Fitting a minibinder to a sugar transporter permease

Charged side chains are comfortable in water, so a binder has to offer them something equally good before it can bury them. That is the problem at this site on a sugar ABC transporter permease from Cyanophyceae, where a helix, a loop and a strand mix arginines with acidic residues.

Target sequence: MTGEPTIQFTFAVDDPELDDEKRQKIANKLLRELRDLDEVEKADRAEDLNPEAGSKPGFATLIGVLTAEVSMKNIKGFLSFLGDRLGDKPIKIIVEVGDKKVNIEAKSRQELLESERIVKALLGEMGSGNG

Starting binder, a helical protein of 94 residues: STPRERLIASIDEAKDLFRAFGQASDALGLDPLADAAYRQIAELKAVRKKVAEAPPGEEEAVFAVMRERLQAALEVYERLLVEFPEALREQARQ

The predicted pose of the binder on its target:
């Protein structure tokens, strides 16, 4: 049996004052920390998962874009970690569960932490949808 | 100690080796070596979880596979140790 199901987060700092080099440096340091973080099952550069593509729906470039797979119970810890490392930097996040995607744009640490409720509410609605 | 506890301890020791290597590589600006170490930390995190969560009745089979993945990681560590002096020499030329 595999472990409990995970939620995929695709995210990047969405600060227009950062060039590609700075976004890549932030992403590189963050990726190392995410790989050692128990709350995160798996973390990768989005470009490594999409080697033939220069972009992904929701992101015009894959430069500085990361993915993380996080179980439901660890969403709060993951978002808190991102807030601690990124502070009030604007962040764009796409949350994927099965076929469903939610786009979240957090412009502050407070908005980032509040996105947990949005994610869980949407997942709860999907889980309550009995077939 | 149980076989599970011994295997988890071995995995944790390997993670500590990679973390020390990754931190040293990062401090010296050797980004590819630091990245390689942290990819192995991520692999060992997954291995550790599978060992910890192995169901009763499946433990022997799961542990055998996870020991193989741990050994593969340790072989990567040996390769990183070989690469480290060359990376330092290349950096010193720049």
């Amino acid at each position: 049996m595999t472990g409990e199901p995970t939620i995929q987060f695709t995210f990047a700092v969405d600060d227009p004052e950062l060039d590609d080099e700075k976004r890549q440096k932030i992403a590189n340091k963050l990726l190392r920390e995410l790989r050692d973080l128990d709350e995160v099952e798996k973390a990768d550069r989005a470009e490594d998962l999409n080697p033939e593509a220069g972009s992904k729906p929701g992101f015009a470039t894959l430069i500085g874009v990361l993915t993380a797979e996080v179980s439901m119970k660890n969403i709060k810890g993951f978002l808190s970690f991102l807030g601690d490392r990124l502070g009030d930097k604007p962040i764009k996040i796409i949350v994927e569960v099965g076929d469903k995607k939610v786009n979240i744009e957090a412009k502050s640490r407070q908005e980032l932490l509040e996105s947990e409720r949005i994610v869980k509410a949407l997942l709860g609605e999907m889980g309550s949808g009995n077939g | 100690s149980t076989p599970r506890e011994r295997l988890i301890a071995s995995i944790d020791e390997a993670k500590d080796l990679f973390r020390a290597f990754g931190q040293a590589s990062d401090a010296l600006g050797l980004d590819p070596l630091a990245d390689a170490a942290y990819r192995q930390i991520a692999e060992l995190k997954a291995v550790r979880k599978k060992v910890a969560e192995a169901p009763p009745g499946e433990e022997e089979a799961v542990f055998a596979v996870m020991r193989e993945r741990l050994q593969a990681a340790l072989e990567v560590y040996e390769r990183l140790l070989v690469e480290f002096p060359e990376a330092l020499r290349e950096q010193a030329r720049q």

Every structure and outcome here is computed by prediction, and none is measured. Each mutant is built on the incumbent, the best design so far, and compared with it. Replacements are always in the binder.

1. Problem: Tyr38 rests on the target's Arg32, and Lys45 hydrogen-bonds to the backbone of target Leu34, Arg35, Leu37 and Val40. With phenylalanine in place of Tyr38 and glutamate in place of Lys45, can the mutant out-bind the incumbent? Solution: No, it is predicted to fall far short, with no reliable pose. Backbone carbonyls welcome lysine's positive tip and would probably repel glutamate, though both replacements may contribute.

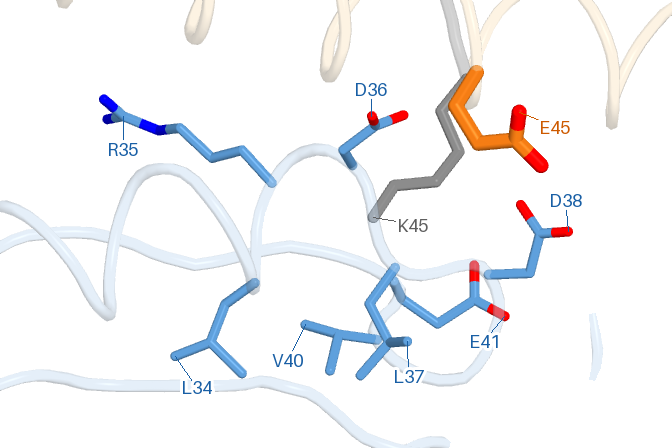
Glutamate in place of Lys45, overlaid on the earlier pose near target Leu34, Arg35, Leu37 and Val40, with the old side chain gray, the new orange and the target blue. Each close-up shows one of several predicted models, with close polar atoms joined by dashes; a bond that most other predictions lack is treated as absent in the text.

2. Problem: Arg19 forms a salt bridge with target Asp36, and Asp26 with target Lys29 and Arg32. Could alanine in place of Arg19 and asparagine in place of Asp26 cost the binder some grip? Solution: Yes, the predicted grip loosens greatly, and placement becomes uncertain. Neutralizing both residues presumably removes the first helix's electrostatic anchors.

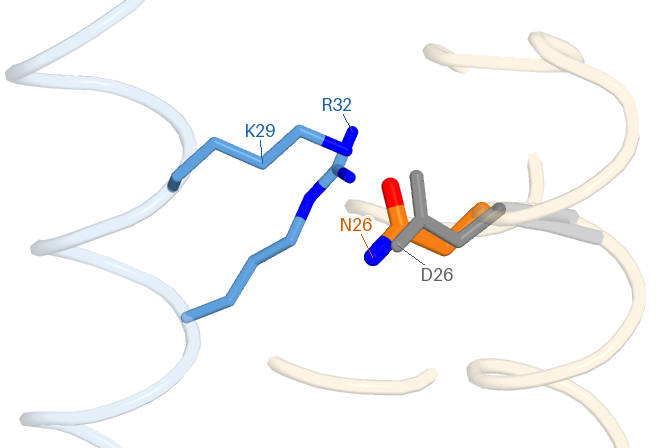
Asparagine in place of Asp26, overlaid on the earlier pose near target Lys29 and Arg32.

3. Problem: Asp26 and Tyr38 both meet target Arg32. Judge tyrosine in place of Asp26 with asparagine in place of Tyr38: does binding drop? Solution: Yes, predicted binding drops steeply, leaving no dependable pose. The arginine probably misses both its countercharge and its neighboring ring.

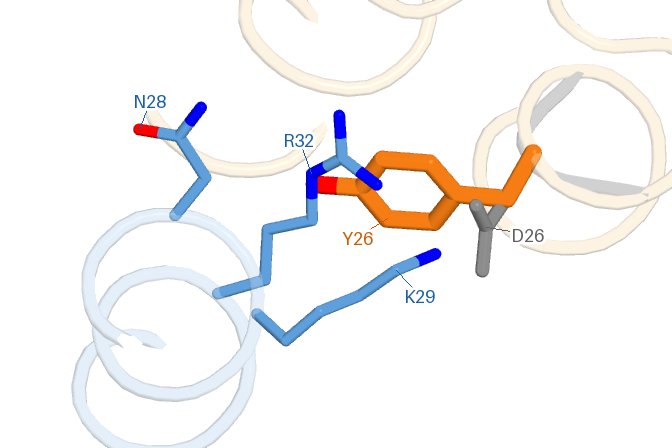
Tyrosine in place of Asp26, overlaid on the earlier pose near target Lys29 and Arg32.

4. Problem: Tyr38 lies against target Arg32, and Lys49 pairs with target Glu41. Briefly, what do arginine in place of Tyr38 and isoleucine in place of Lys49 do to binding? Solution: They impair it severely in the prediction, which finds no convincing arrangement. Arginine likely brings unwelcome positive charge, while isoleucine cannot form a salt bridge.

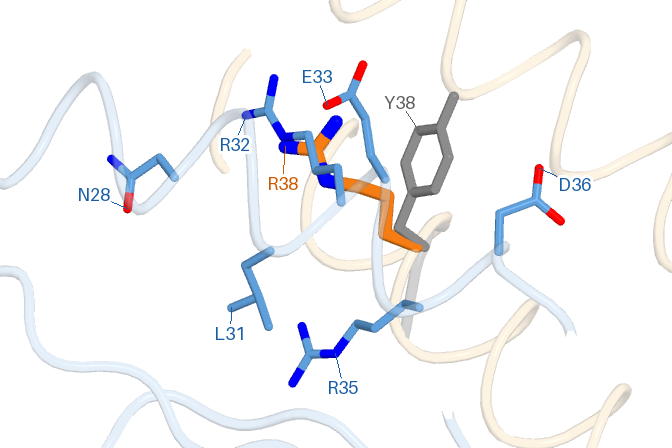
Arginine in place of Tyr38, overlaid on the earlier pose near target Arg32, Arg35 and Asp36.

5. Problem: Ala42 leans on target Arg35, while Phe63 makes no lasting target contact. Can glycine in place of Ala42 and leucine in place of Phe63 beat the incumbent? Solution: Yes, the mutant is predicted to bind better and becomes the incumbent. Gly42 only grazes Arg35 and Leu63 stays off the interface, so the contacts leave this gain unexplained.

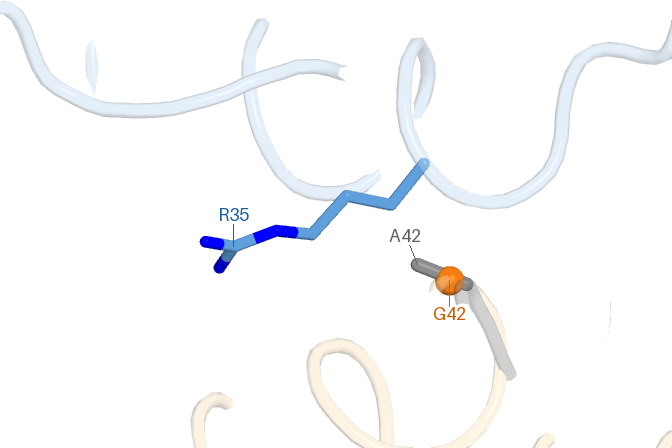
Glycine in place of Ala42, beside target Arg35.

6. Problem: Ala34 brushes target Arg32, and Asp35 pairs with target Arg45. Could valine in place of Ala34 and glutamate in place of Asp35 weaken the hold? Solution: Yes, the modelled hold loosens. Val34 packs against Arg32 and Glu35 reaches target Arg35 as well as Arg45, but the binder's Asp31 loses its bridge to Arg32. The longer acid may fit less comfortably despite its extra partner.

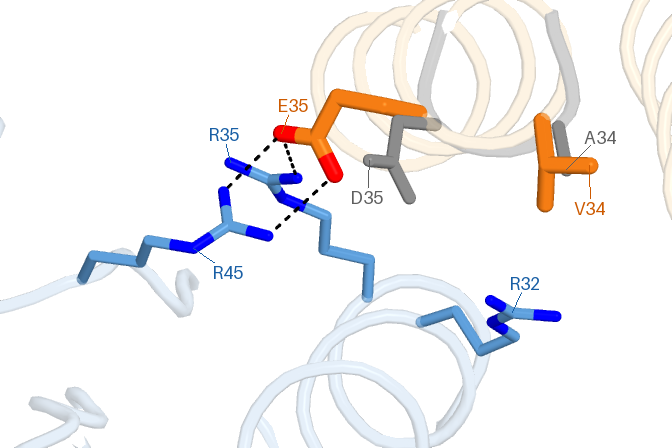
Glutamate in place of Asp35 and valine in place of Ala34, with target Arg32, Arg35 and Arg45.

7. Problem: Ala34 and Gly42 only skim target Arg32 and Arg35, respectively. Judge valine in place of Ala34 with methionine in place of Gly42: does binding drop? Solution: No, predicted binding climbs, and this mutant takes over. Val34 meets Arg32, and flexible Met42 spreads across target Arg35, Lys42 and Ala43. The binder's Tyr38, Arg39 and Lys45 gain contacts with target Arg35, Asp48 and Leu37, respectively, although Asp31 again loses its bridge. Broader packing plausibly explains the gain, but neither replacement is tested alone.

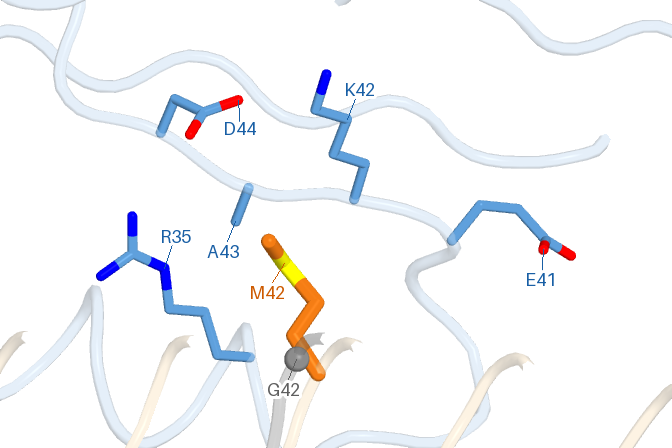
Methionine in place of Gly42, with target Arg35, Lys42 and Ala43.

8. Problem: Leu28 has no regular target contact, and Asp35 now bridges target Arg35 and Arg45. What do phenylalanine in place of Leu28 and glutamate in place of Asp35 mean for binding? Solution: They are predicted to impair it. Phe28 finds no partner. Glu35 keeps both bridges but approaches the target's negative Asp48, while binder Tyr38 and Lys45 lose their recently gained packing. Glutamate may simply reach too far.

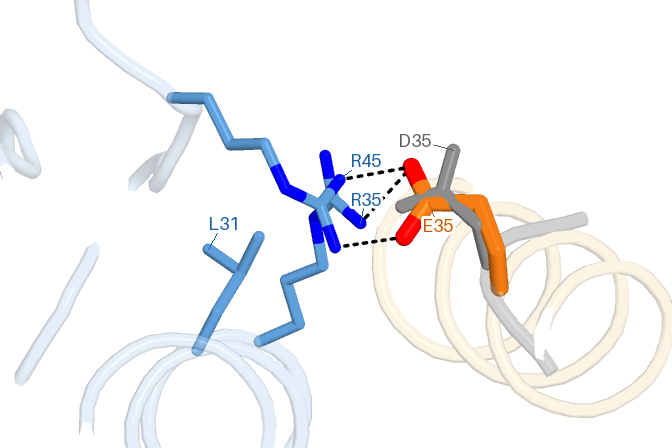
Glutamate in place of Asp35, with target Arg35 and Arg45.

9. Problem: Asp35 holds those same two arginines, while Glu53 has no steady partner. Can tyrosine in place of Asp35 and isoleucine in place of Glu53 outdo the incumbent? Solution: No, predicted binding falls far short. Tyr35 lies on target Arg35, and Ile53 just brushes target Met1. Binder Tyr38 loses target Arg35, and binder Arg39 loses target Asp48. A ring seems a poor substitute for the acid's salt bridges.

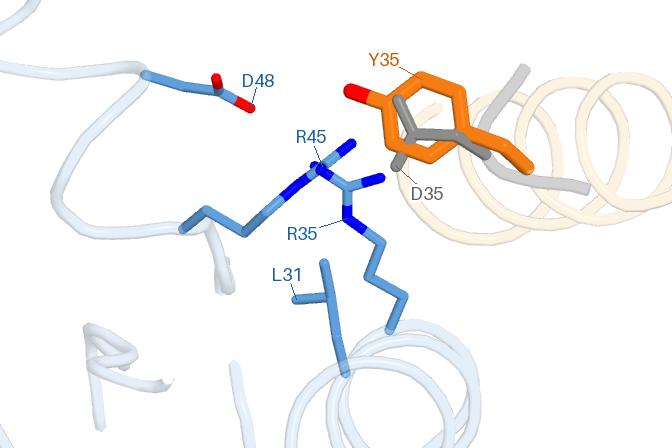
Tyrosine in place of Asp35, with target Arg35, Arg45 and Asp48.

10. Problem: Arg39 bridges target Asp48 and rests on target Arg35, close to its charge and that of target Arg45. Met42 covers target Arg35, Lys42 and Ala43. Could lysine in place of Arg39 and alanine in place of Met42 cost some grip? Solution: Yes, the computed grip loosens sharply. Both new residues touch only Arg35, which binder Tyr38 no longer packs against. Losing methionine's reach probably matters, and the vanished Asp48 bridge may add to it.

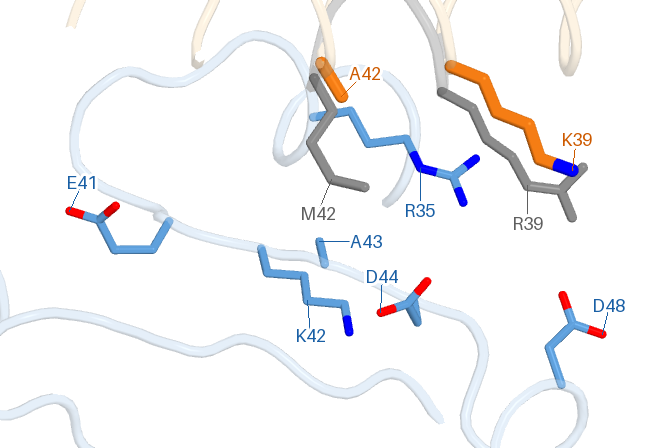
Alanine in place of Met42 and lysine in place of Arg39, with target Arg35, Lys42, Ala43 and Asp48.

11. Problem: Tyr38 lies against target Arg32 and Arg35, and Glu53 remains unengaged. Judge phenylalanine in place of Tyr38 with asparagine in place of Glu53: does binding drop? Solution: Yes, it drops in the prediction. Phe38 keeps both contacts, Asn53 makes none, and binder Lys49 gains a hydrogen bond to the backbone of target Asp38. The contacts offer no explanation, though the missing hydroxyl or lost negative charge could matter.

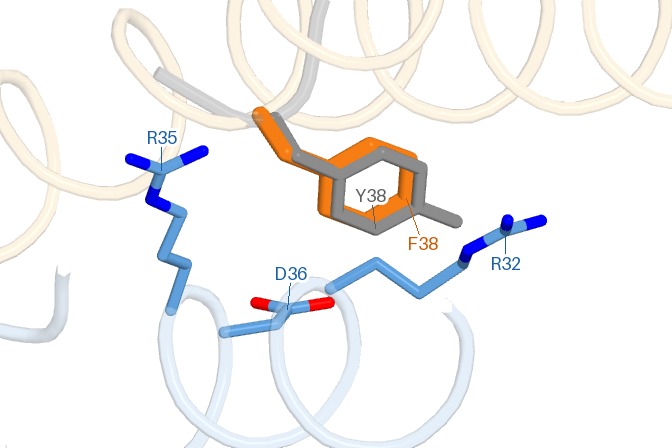
Phenylalanine in place of Tyr38, with target Arg32, Arg35 and Asp36.

12. Problem: Asp35 pairs with target Arg35 and Arg45, while Lys45 holds the target's backbone and packs against its Leu37. How do glutamate in place of Asp35 and glutamate in place of Lys45 affect binding? Solution: They impair predicted binding heavily, and no trustworthy pose emerges. Mutants 6 and 8 keep a pose with Glu35, so charge reversal at position 45 is the likelier cause.

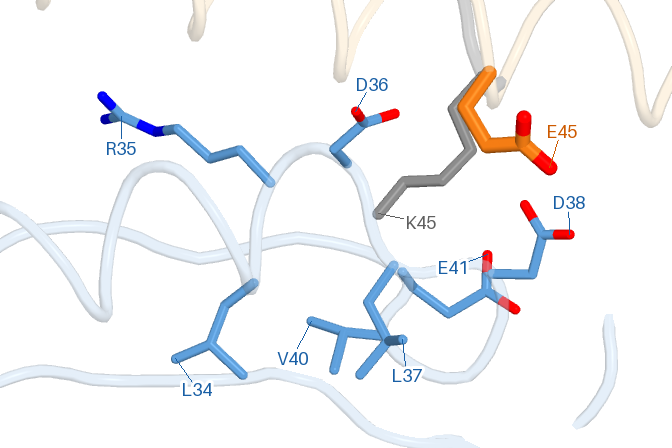
Glutamate in place of Lys45, overlaid on the earlier pose near target Leu34, Arg35, Leu37 and Val40.

13. Problem: Asp26 bridges target Arg32, and Asp35 bridges target Arg35 and Arg45. Can serine in place of Asp26 and leucine in place of Asp35 out-bind the incumbent? Solution: No, the mutant is predicted to trail far behind, without a settled position. Removing both acids presumably leaves the arginines poorly compensated.

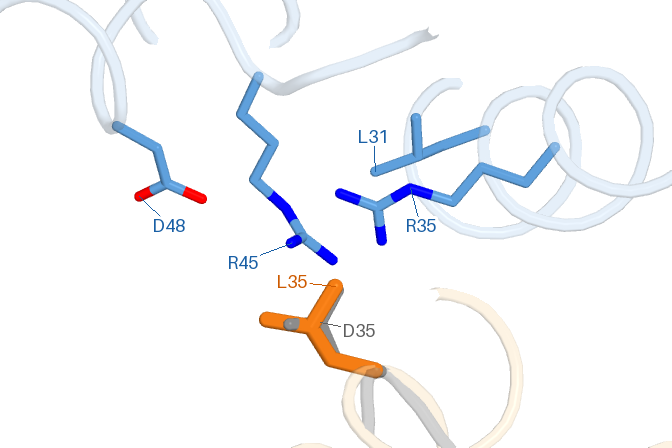
Leucine in place of Asp35, overlaid on the earlier pose near target Arg35 and Arg45.

14. Problem: Arg39 pairs with target Asp48 while crowding target Arg35 and Arg45, and Ile41 touches target Asp36. Could valine in place of Arg39 and valine in place of Ile41 loosen the grip? Solution: No, the predicted grip tightens, making this the incumbent. Val41 still meets Asp36, while Val39 scarcely reaches Arg35. Relief from repulsion may outweigh the lost bridge, and the lysine in mutant 10 would have kept the positive charge. The two valines' contributions cannot be separated.

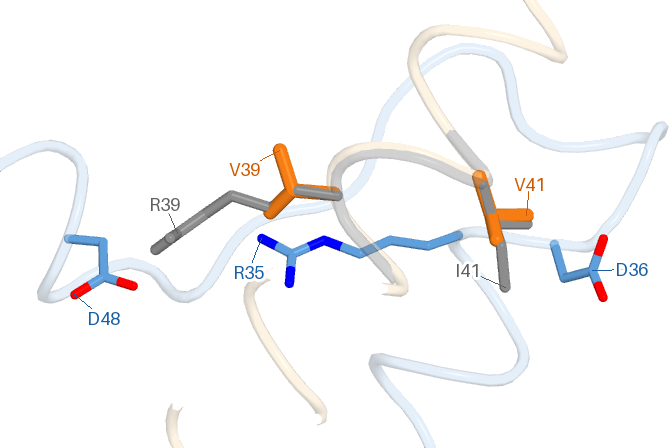
Valines in place of Arg39 and Ile41, with target Arg35, Asp36 and Asp48.

15. Problem: Asp26 packs and pairs with target Arg32, and Met42 spans target Arg35, Lys42 and Ala43. Judge asparagine in place of Asp26 with phenylalanine in place of Met42: does binding drop? Solution: Yes, modelled binding plunges and the pose becomes doubtful. Asparagine gives up the charge, and a rigid ring may not fit where methionine bends.

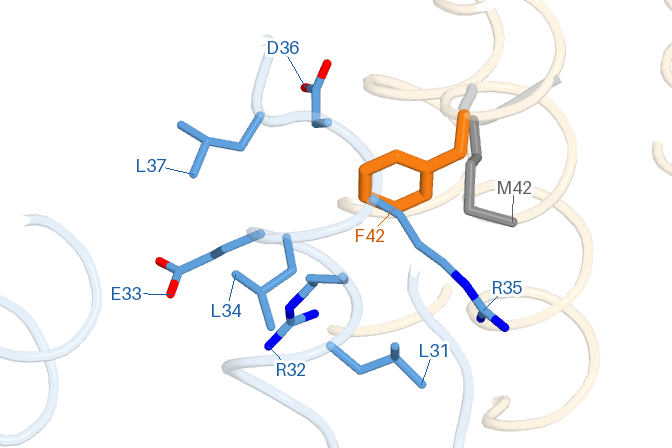
Phenylalanine in place of Met42, overlaid on the earlier pose near target Leu34, Arg35 and Leu37.

16. Problem: Tyr38 now contacts target Arg32, Arg35 and Asp36, and Lys49 bridges target Glu4 and Glu41. Briefly, what do methionine in place of Tyr38 and aspartate in place of Lys49 do to binding? Solution: They greatly impair it in the prediction, with no credible pose. Methionine lacks the flat ring, and aspartate would likely repel both glutamates.

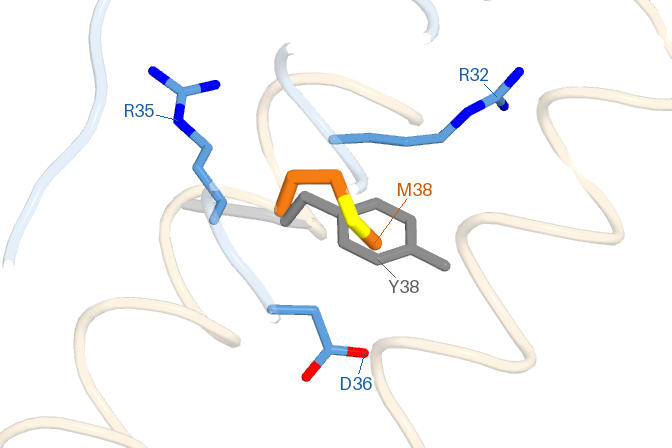
Methionine in place of Tyr38, overlaid on the earlier pose near target Arg32, Arg35 and Asp36.

The best design is mutant 14, which carries Val34, Val39, Val41, Met42 and Leu63. It is predicted to bind far better than the starting binder, with a confidently modelled interface.

Final sequence: STPRERLIASIDEAKDLFRAFGQASDALGLDPLVDAAYVQVMELKAVRKKVAEAPPGEEEAVLAVMRERLQAALEVYERLLVEFPEALREQARQ

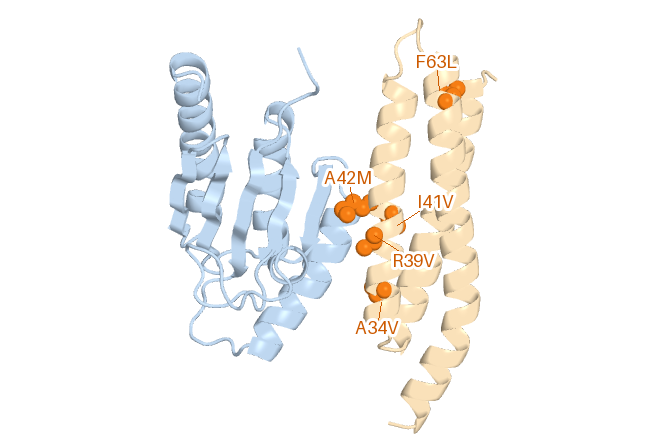
The final complex, with the target pale blue, the binder pale orange and side chains that differ from the start as orange spheres.

So what does this target want? The predictions favor short acids at binder positions 26 and 35, facing target Arg32, Arg35 and Arg45. They favor positive charges at Arg19, opposite target Asp36, at Lys45, against the target's backbone carbonyls, and at Lys49, opposite target Glu4 and Glu41. Among these charges, Tyr38 supplies an aromatic face, Met42 flexible packing and Val41 a compact contact with target Asp36, with small, neutral Val39 alongside.

Because the replacements come in pairs, each preference is an inference. With that caution, the predictions argue against neutralizing either acid, lengthening Asp35, reversing either lysine's charge, giving up Tyr38, or trading Met42 for alanine or a rigid ring.